The starting design is a nanobody whose three CDR loops and part of its framework rest against the Rap1a immunity protein domain-containing protein from Comamonas.

Target: MKTFISILMLLACGAVAAQPAPKLNERLLRAALEDSLKDADSAKFKNIRYKPSEVGLWKMCGQVNAKNGYGAYSGFERFIGFAIKNQGEPLQYLVLSIGEAAESLCAKDGLN

Starting nanobody: EVQLVESGGGLVQAGGSLRLSCVASGISYSLNYMAWYRQPPGNERDWVATILRDYTFYADSVKGRFTVSRDNAKNTLYLQMNSLEPEDTATYYCWDYPRRIWGQGTLVTVSS

This is the structural model for those sequences.
């Protein structure tokens, strides 16, 4: 009786199943836009879309409309950013750009 | 307390190259969520490039010419700028997304 068990270590390359994006937190998203908008507290959002990039990181595209320096809404603009949720840490949003650059980058990933 | 200090700017002829550095002083940490922005004379600050963990993203105007990278052992973020054009003239800033801090900037002037 001899059993040679070649333990073929299946490298559990955990192809980690794509995790769902975190539930949208508009307060945190407004905070992430404060450096880009005149009145981030007035911001309205629509068409928020996500694409997983890696564990805890999602590319995020959406549209934002906030009051300008005259206190008026002037229409929705595309924005691109990321949602970050690391284990044991709070949700964060990072905003890369609003406007033309965001339109281009979001279109390239089909997140219009 | 974290401070970001940019360096490596200067005067360069069109077609030339520069390498910008952004040193994060005051703590030892990974530079996982960082960006470069630039402000042309008399204009608003524009997004240039972003590094998120192992992913990099570029504005269309610099893609293929600029490369963002980091060396965590030196707490330094880099921007390699090749094939410089007069339109690249600006003050370049590094940005730390989680801490929402800017560096003081380094001036790049590209002459014809």
């Amino acid at each position: 009786m001899k059993t040679f068990i070649s333990i073929l270590m299946l490298l559990a390359c955990g192809a980690v199943a794509a995790q769902p994006a975190p539930k949208l937190n508009e307060r945190l998203l407004r905070a992430a836009l404060e450096d880009s908008l005149k009145d981030a507290d007035s911001a309205k959002f629509k068409n928020i879309r996500y694409k997983p990039s890696e564990v805890g990181l999602w590319k995020m595209c959406g549209q934002v409309n906030a009051k300008n320096g005259y206190g008026a809404y002037s229409g929705f603009e595309r924005f691109i950013g990321f949602a970050i949720k690391n284990q044991g840490e709070p949700l964060q949003y990072l905003v890369l750009s609003i406007g033309e650059a965001a339109e281009s980058l979001c279109a390239k990933d089909g997140l219009n | 307390e974290v401070q970001l200090v940019e360096s490596g700017g200067g005067l360069v002829q069109a077609g030339g190259s520069l390498r910008l550095s952004c040193v994060a002083s005051g703590i030892s940490y990974s530079l996982n969520y960082m960006a470069w922005y630039r402000q042309p004379p008399g204009n608003e600050r524009d997004w240039v490039a972003t590094i998120l963990r192992d992913y990099t993203f570029y504005a269309d105007s610099v893609k293929g010419r600029f490369t963002v990278s980091r060396d965590n052992a030196k707490n330094t973020l880099y921007l390699q700028m090749n094939s410089l054009e007069p339109e690249d003239t600006a003050t370049y800033y590094c940005w730390d997304y989680p801490r929402r801090i800017w560096g003081q900037g380094t001036l790049v002037t590209v002459s014809s």

Every structure and binding outcome here is computed rather than measured. Numbering runs sequentially along each chain, not by an antibody scheme.

The nanobody's Y33, L52, F57 and Y97 cover hydrophobic strand residues on the target: F82, I84, L94 and L96. Around that patch, binder R53 pairs with target E54, binder R100 with E34 and D35, and binder D60 with K108.

If the starting design acquires P98A, which way is binding predicted to move? Downward. The binder's P98, in CDR3, only grazes target Q92, yet alanine leaves no reliable pose. That contact hardly explains it; proline may help shape the loop.

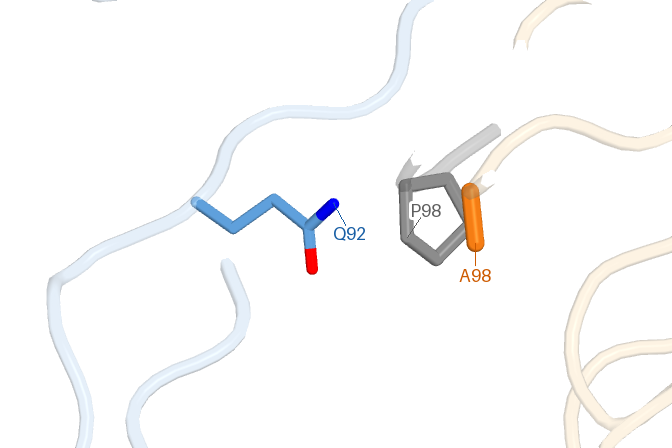
P98A near target Q92, with the old side chain gray, the new one orange and the target blue. Throughout, dashed lines are the polar contacts of just the one model drawn; the text goes by what most predictions agree on, which may be fewer bonds.

What affinity change is expected for Y97T? A decrease. The CDR3 tyrosine lies against target L94, and with threonine the complex cannot be placed with confidence. The short side chain probably cannot cover that leucine.

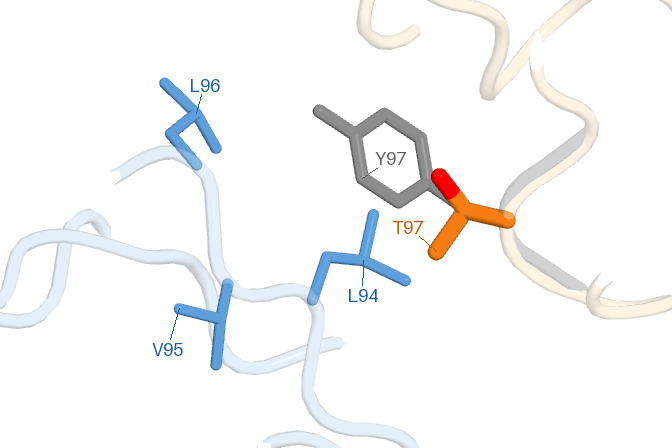
Y97T, overlaid on the earlier pose, beside target L94, V95 and L96.

Consider Y33T: does it raise, lower or preserve predicted binding? It lowers it. The CDR1 ring spans target I84 and L94, while the threonine variant finds no dependable pose, plausibly for lack of reach.

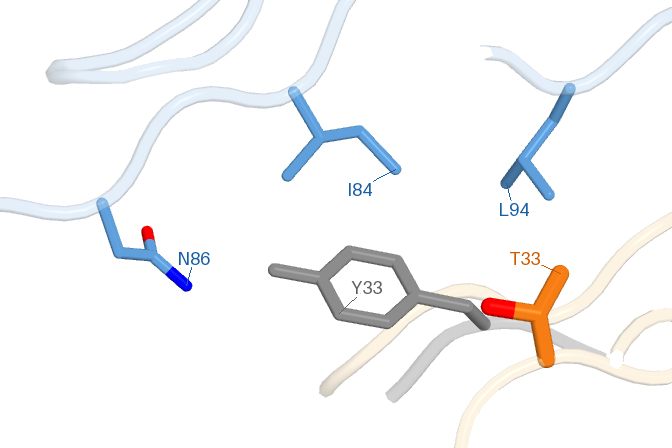
Y33T beside target I84, N86 and L94.

Is Y97F modelled as a stronger binder or a weaker one? Stronger. Phenylalanine keeps target L94 and adds L96, suggesting that this greasy spot suits a ring without a hydroxyl. The gain comes despite lost polar contacts from binder R53 and Y55, and Y97F is carried forward.

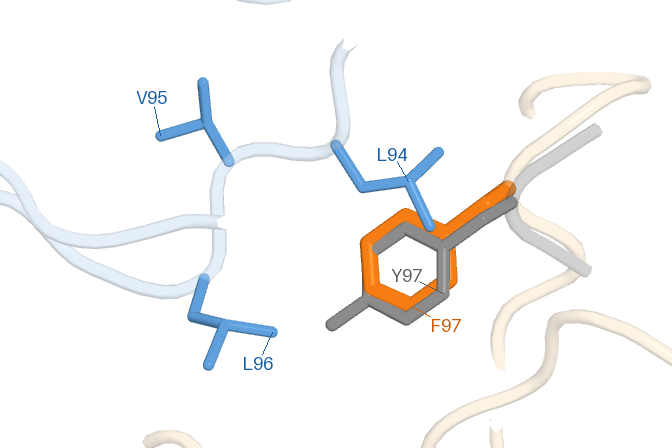
Y97F beside target L94, V95 and L96.

Does combining Y33W, Y55A and R100K gain or lose predicted affinity against the best design so far? It loses affinity. Tryptophan keeps target I84 but drops L94, and alanine in CDR2 only brushes E54 and L57. Lysine trades the salt bridges to E34 and D35 for a hydrogen bond to the A31 backbone. Any of the three could be responsible.

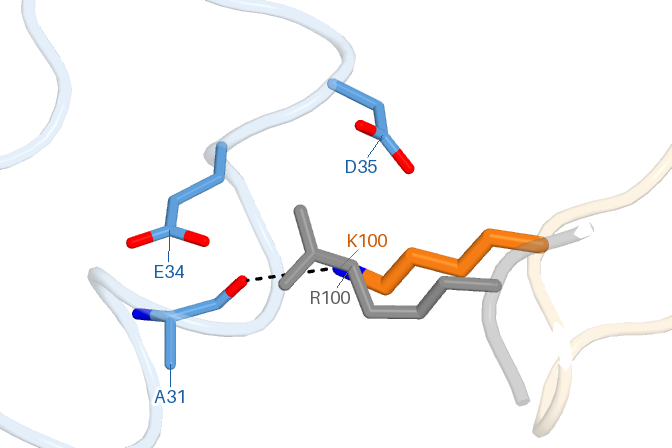
R100K beside target A31, E34 and D35.

Suppose the best design so far takes R100Q: where does predicted binding go? Steeply downward, with no trustworthy pose. Neutral glutamine cannot replace the CDR3 arginine's salt bridges to target E34 and D35, a likely reason for the loss.

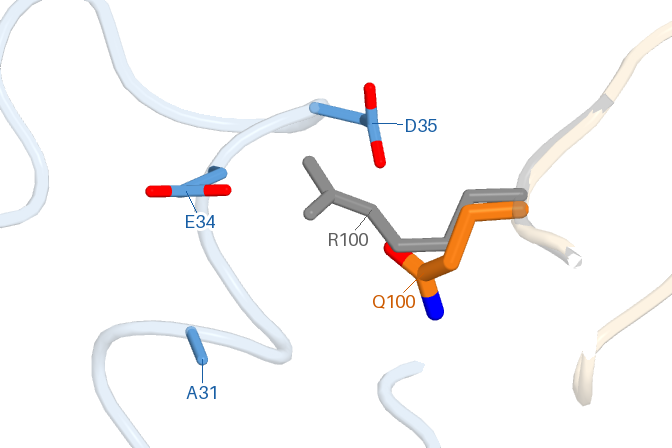
R100Q, overlaid on the earlier pose, beside target A31, E34 and D35.

What is the expected effect of D54S on affinity? A large increase. The binder's D54, in CDR2, has no lasting contact, whereas serine hydrogen-bonds to the target's E54. Removing a negative charge beside that glutamate probably helps too. Binder R53 regains hydrogen bonds to target N86 and the V55 backbone, and binder L52 reaches L94. D54S stays.

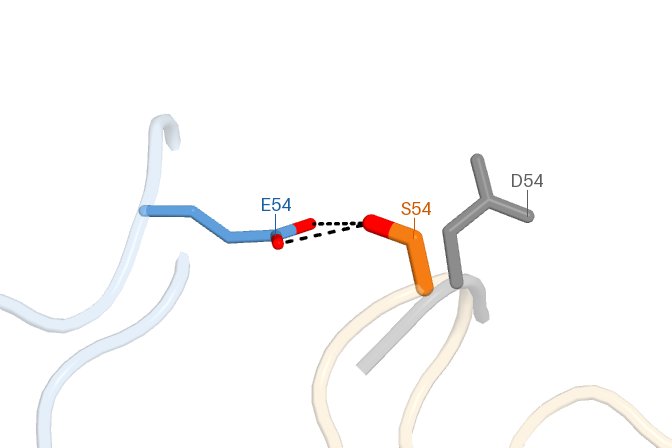
D54S beside target E54.

Does L52V raise, lower or preserve modelled binding? It lowers it sharply. Valine touches the same target residues as the CDR2 leucine: L57, F82 and L94. Elsewhere, though, binder Y33 loses a hydrogen bond to N86, and framework Y37 and W47 lose hold of L96. The shorter side chain may shift how this design sits.

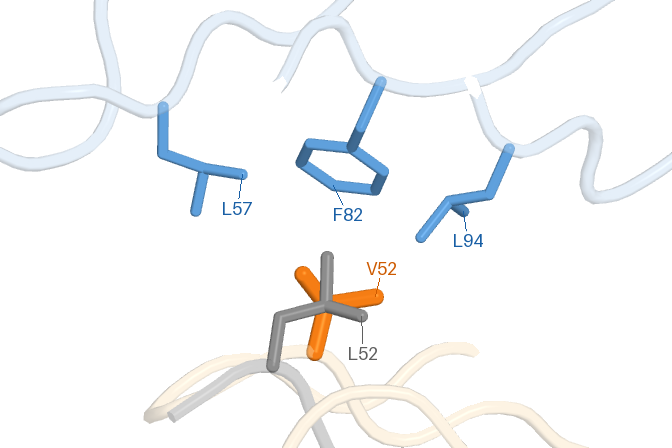
L52V beside target L57, F82 and L94.

Which better describes Y33H, a stronger predicted binder or a weaker one? Much weaker, and without a settled pose. Tyrosine packs against target I84 and L94 while hydrogen-bonding to N86. The smaller, more polar histidine presumably cannot do both.

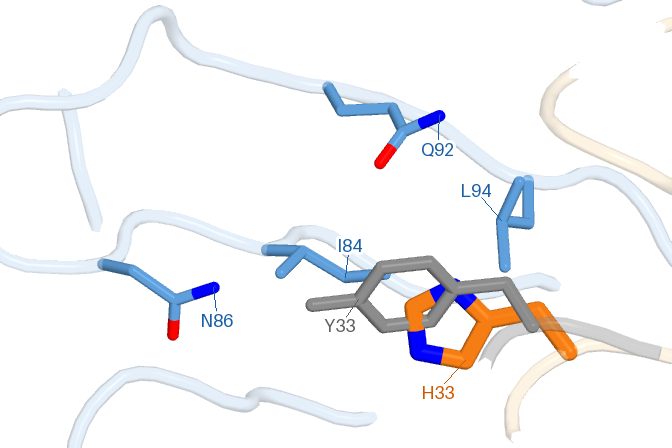
Y33H beside target I84, N86, Q92 and L94.

Is F57M expected to gain or lose affinity? It gains. Methionine at this CDR2 position keeps target K59 and F82, gives up I80 and L96, and reaches L105, while binder Y55 picks up a hydrogen bond to K59. A flexible hydrophobic chain may fit here more easily than a rigid ring. F57M joins the best design so far.

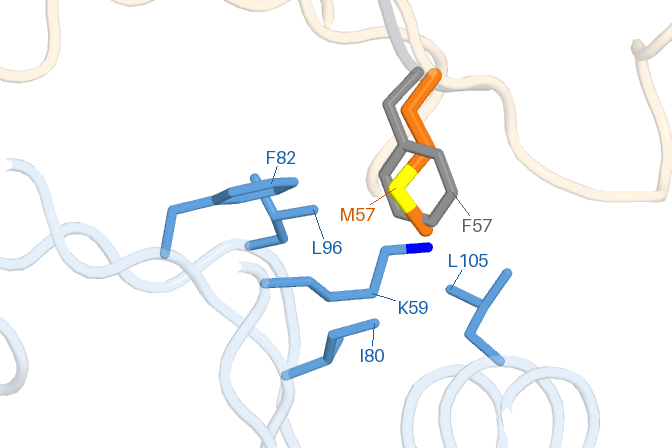
F57M beside target K59, I80, F82, L96 and L105.

With Y55T added, which way would binding move? Probably nowhere, by the prediction. Threonine keeps target F82 and exchanges packing on L57 and the bond to K59 for hydrogen bonds to S53 and E54. The trade appears even, and tyrosine remains.

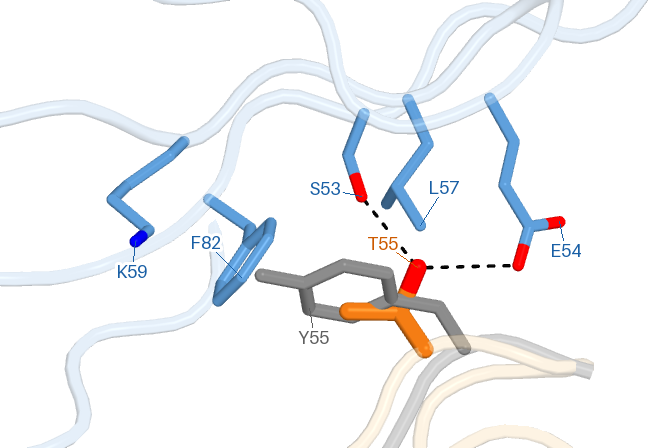
Y55T beside target S53, E54, L57, K59 and F82.

What affinity change is predicted for L52T? A large decrease. Threonine holds target L57 but loses F82 and L94, probably because its hydroxyl is a poor match for this hydrophobic patch.

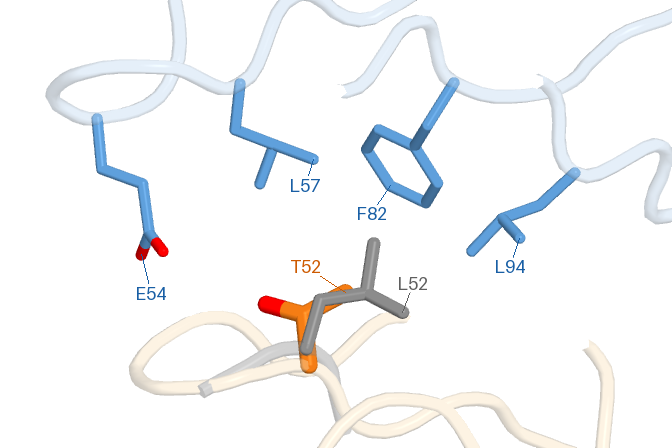
L52T beside target E54, L57, F82 and L94.

Take R100F: is computed binding raised, lowered or preserved? Lowered. The ring rests on target A32 and forfeits the salt bridges to E34 and D35. A new hydrogen bond from binder W102 to D35 apparently cannot make up the difference.

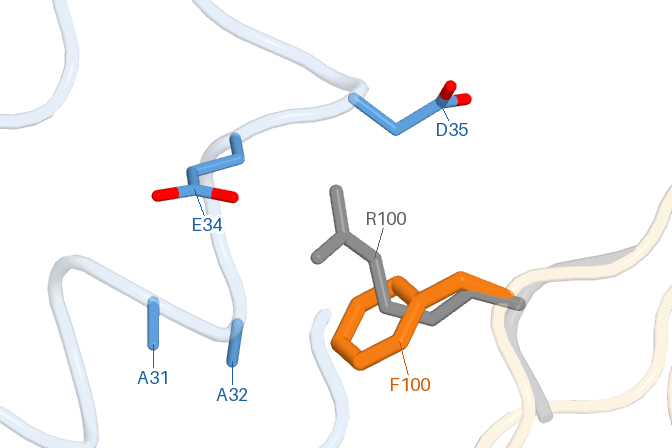
R100F beside target A31, A32, E34 and D35.

Do Y55F, P98A and R100F together make a stronger or weaker predicted binder? A far weaker one. The binder's F55 lacks the hydroxyl that bonded to target K59, A98 still only skims Q92, and F100 again gives up the salt bridges. Binder W95 also leaves D35. P98A and R100F each hurt alone, but this round cannot apportion the loss.

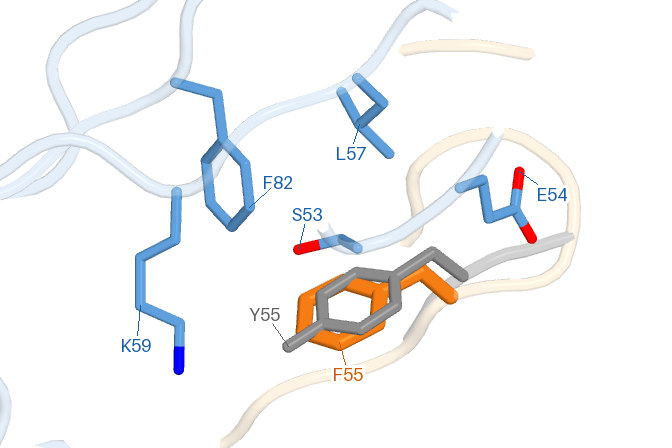
Y55F beside target S53, E54, L57, K59 and F82.

Does the combination of Y29P, L52V and Y55T gain or lose modelled affinity? It gains, and all three are kept. Neither tyrosine nor proline at CDR1 position 29 makes steady contact. Valine retains target L57, F82 and L94, threonine hydrogen-bonds to S53 and E54, and binder Y33 adds packing on L94.

L52V alone was very costly in an earlier design and Y55T alone was neutral, so context evidently matters. Proline may stiffen CDR1, or the smaller CDR2 residues may settle better together, but no single mutation can take the credit.

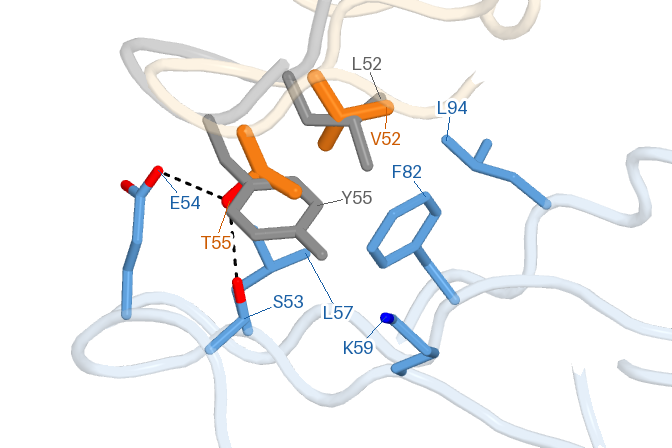
Y55T and L52V beside target S53, E54, L57, K59, F82 and L94.

If the best design so far acquires Y33A, R53N and F97W, where is binding expected to go? Far downward. Alanine abandons target I84, L94 and N86. Asparagine keeps a hydrogen bond to E54 but loses the salt bridge and the bonds to V55 and N86. Tryptophan touches L94 without L96. The individual costs cannot be separated.

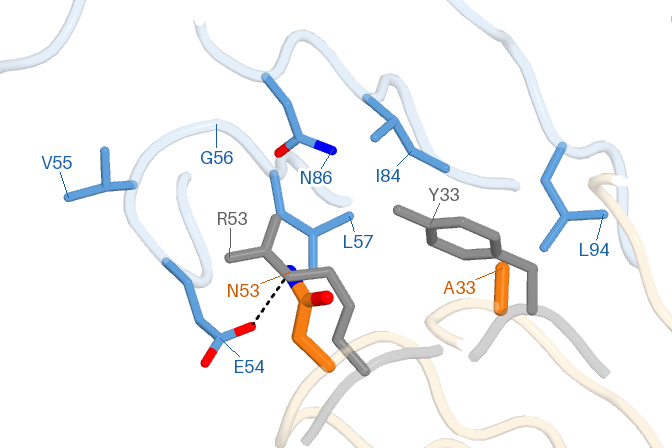
R53N and Y33A beside target E54, V55, L57, I84, N86 and L94.

What should T50M do to computed affinity? Decrease it. Methionine at this CDR2 position adds target F82 to the existing L96 contact, but binder V52 loses F82 and binder W47 loses S97. The longer chain seems to crowd its neighbors.

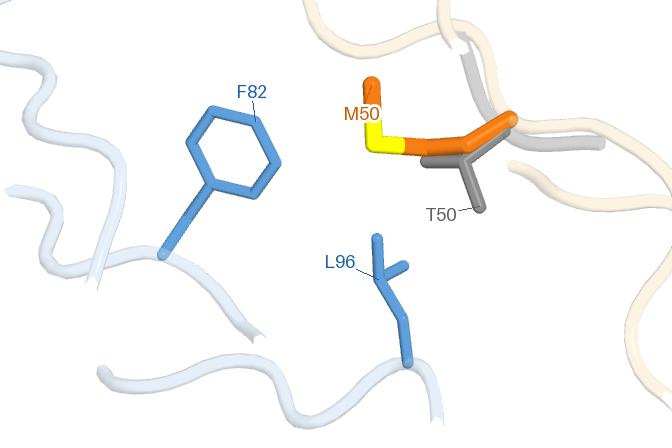
T50M beside target F82 and L96.

Consider Y58K: does it raise, lower or preserve predicted binding? It roughly preserves it. Both side chains at this CDR2 position sit at the fringe of target L105, so little seems to be at stake. The mutation is not kept.

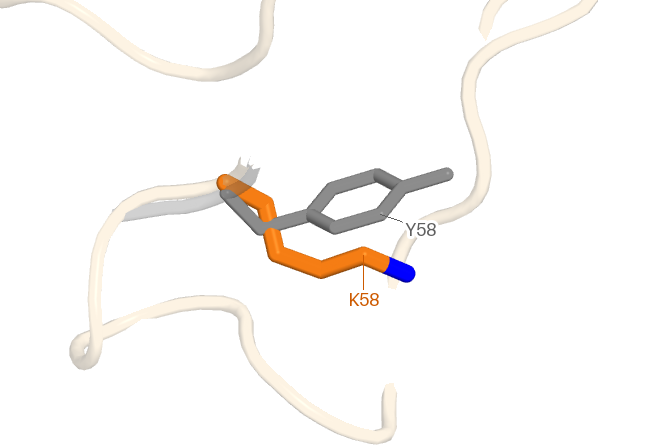
Y58K, with no target residue close enough to be drawn.

Is Y33K predicted to bind more strongly or more weakly? Much more weakly, with no convincing pose. Lysine replaces the ring that covers target I84 and L94 and bonds to N86, and its charge is probably unwelcome on that hydrophobic surface.

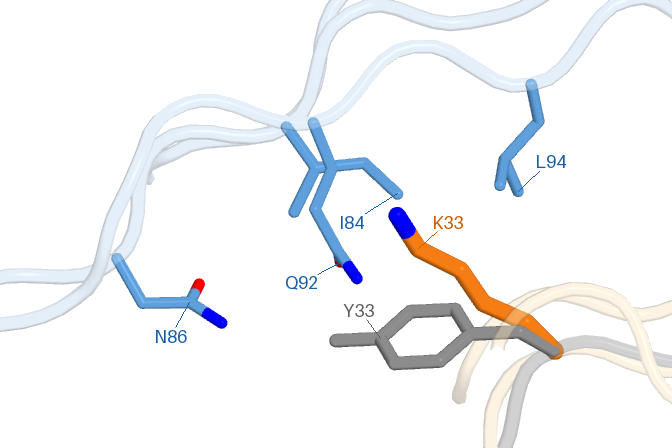
Y33K, overlaid on the earlier pose, beside target I84, N86, Q92 and L94.

The best design overall carries Y29P, L52V, D54S, Y55T, F57M and Y97F. Its interface is modelled with confidence, and it is predicted to bind far better than the start.

Final nanobody: EVQLVESGGGLVQAGGSLRLSCVASGISPSLNYMAWYRQPPGNERDWVATIVRSTTMYADSVKGRFTVSRDNAKNTLYLQMNSLEPEDTATYYCWDFPRRIWGQGTLVTVSS

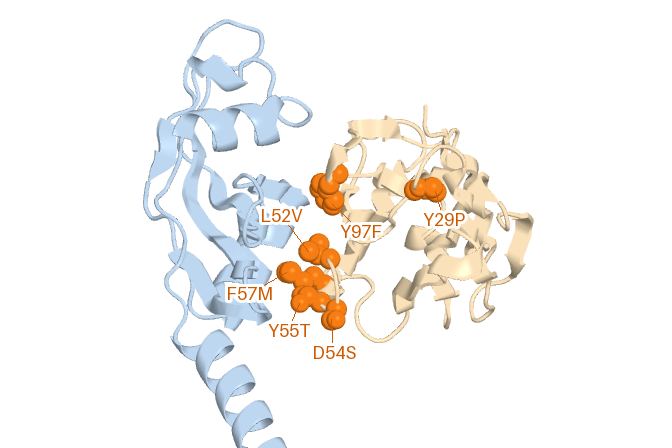
The final complex, with the target pale blue, the binder pale orange and the side chains that differ from the start as orange spheres.

For this target, the predictions favor a fitted hydrophobic cover over L57, F82, I84, L94 and L96. On the binder, that means tyrosine at 33, which also bonds to target N86, phenylalanine at 97, methionine at 57 and a compact threonine at 50. Position 52 does best with an aliphatic side chain, though valine succeeds only alongside other mutations.

Around that core, they favor arginine at binder position 100 for target E34 and D35, and serine at 54 facing target E54, with either threonine or tyrosine at 55. Binder R53 also engages E54, but is never tested alone. Binder Y37, W47, D60 and W95 make contacts at both start and finish, and are never mutated.

The changes to avoid, by these predictions, are shrinking the rings at binder positions 33 and 97, putting a charge at 33 or a hydroxyl at 52, and restoring the acid at 54. Lengthening 50, neutralizing 100 and swapping P98 for alanine are disfavored too.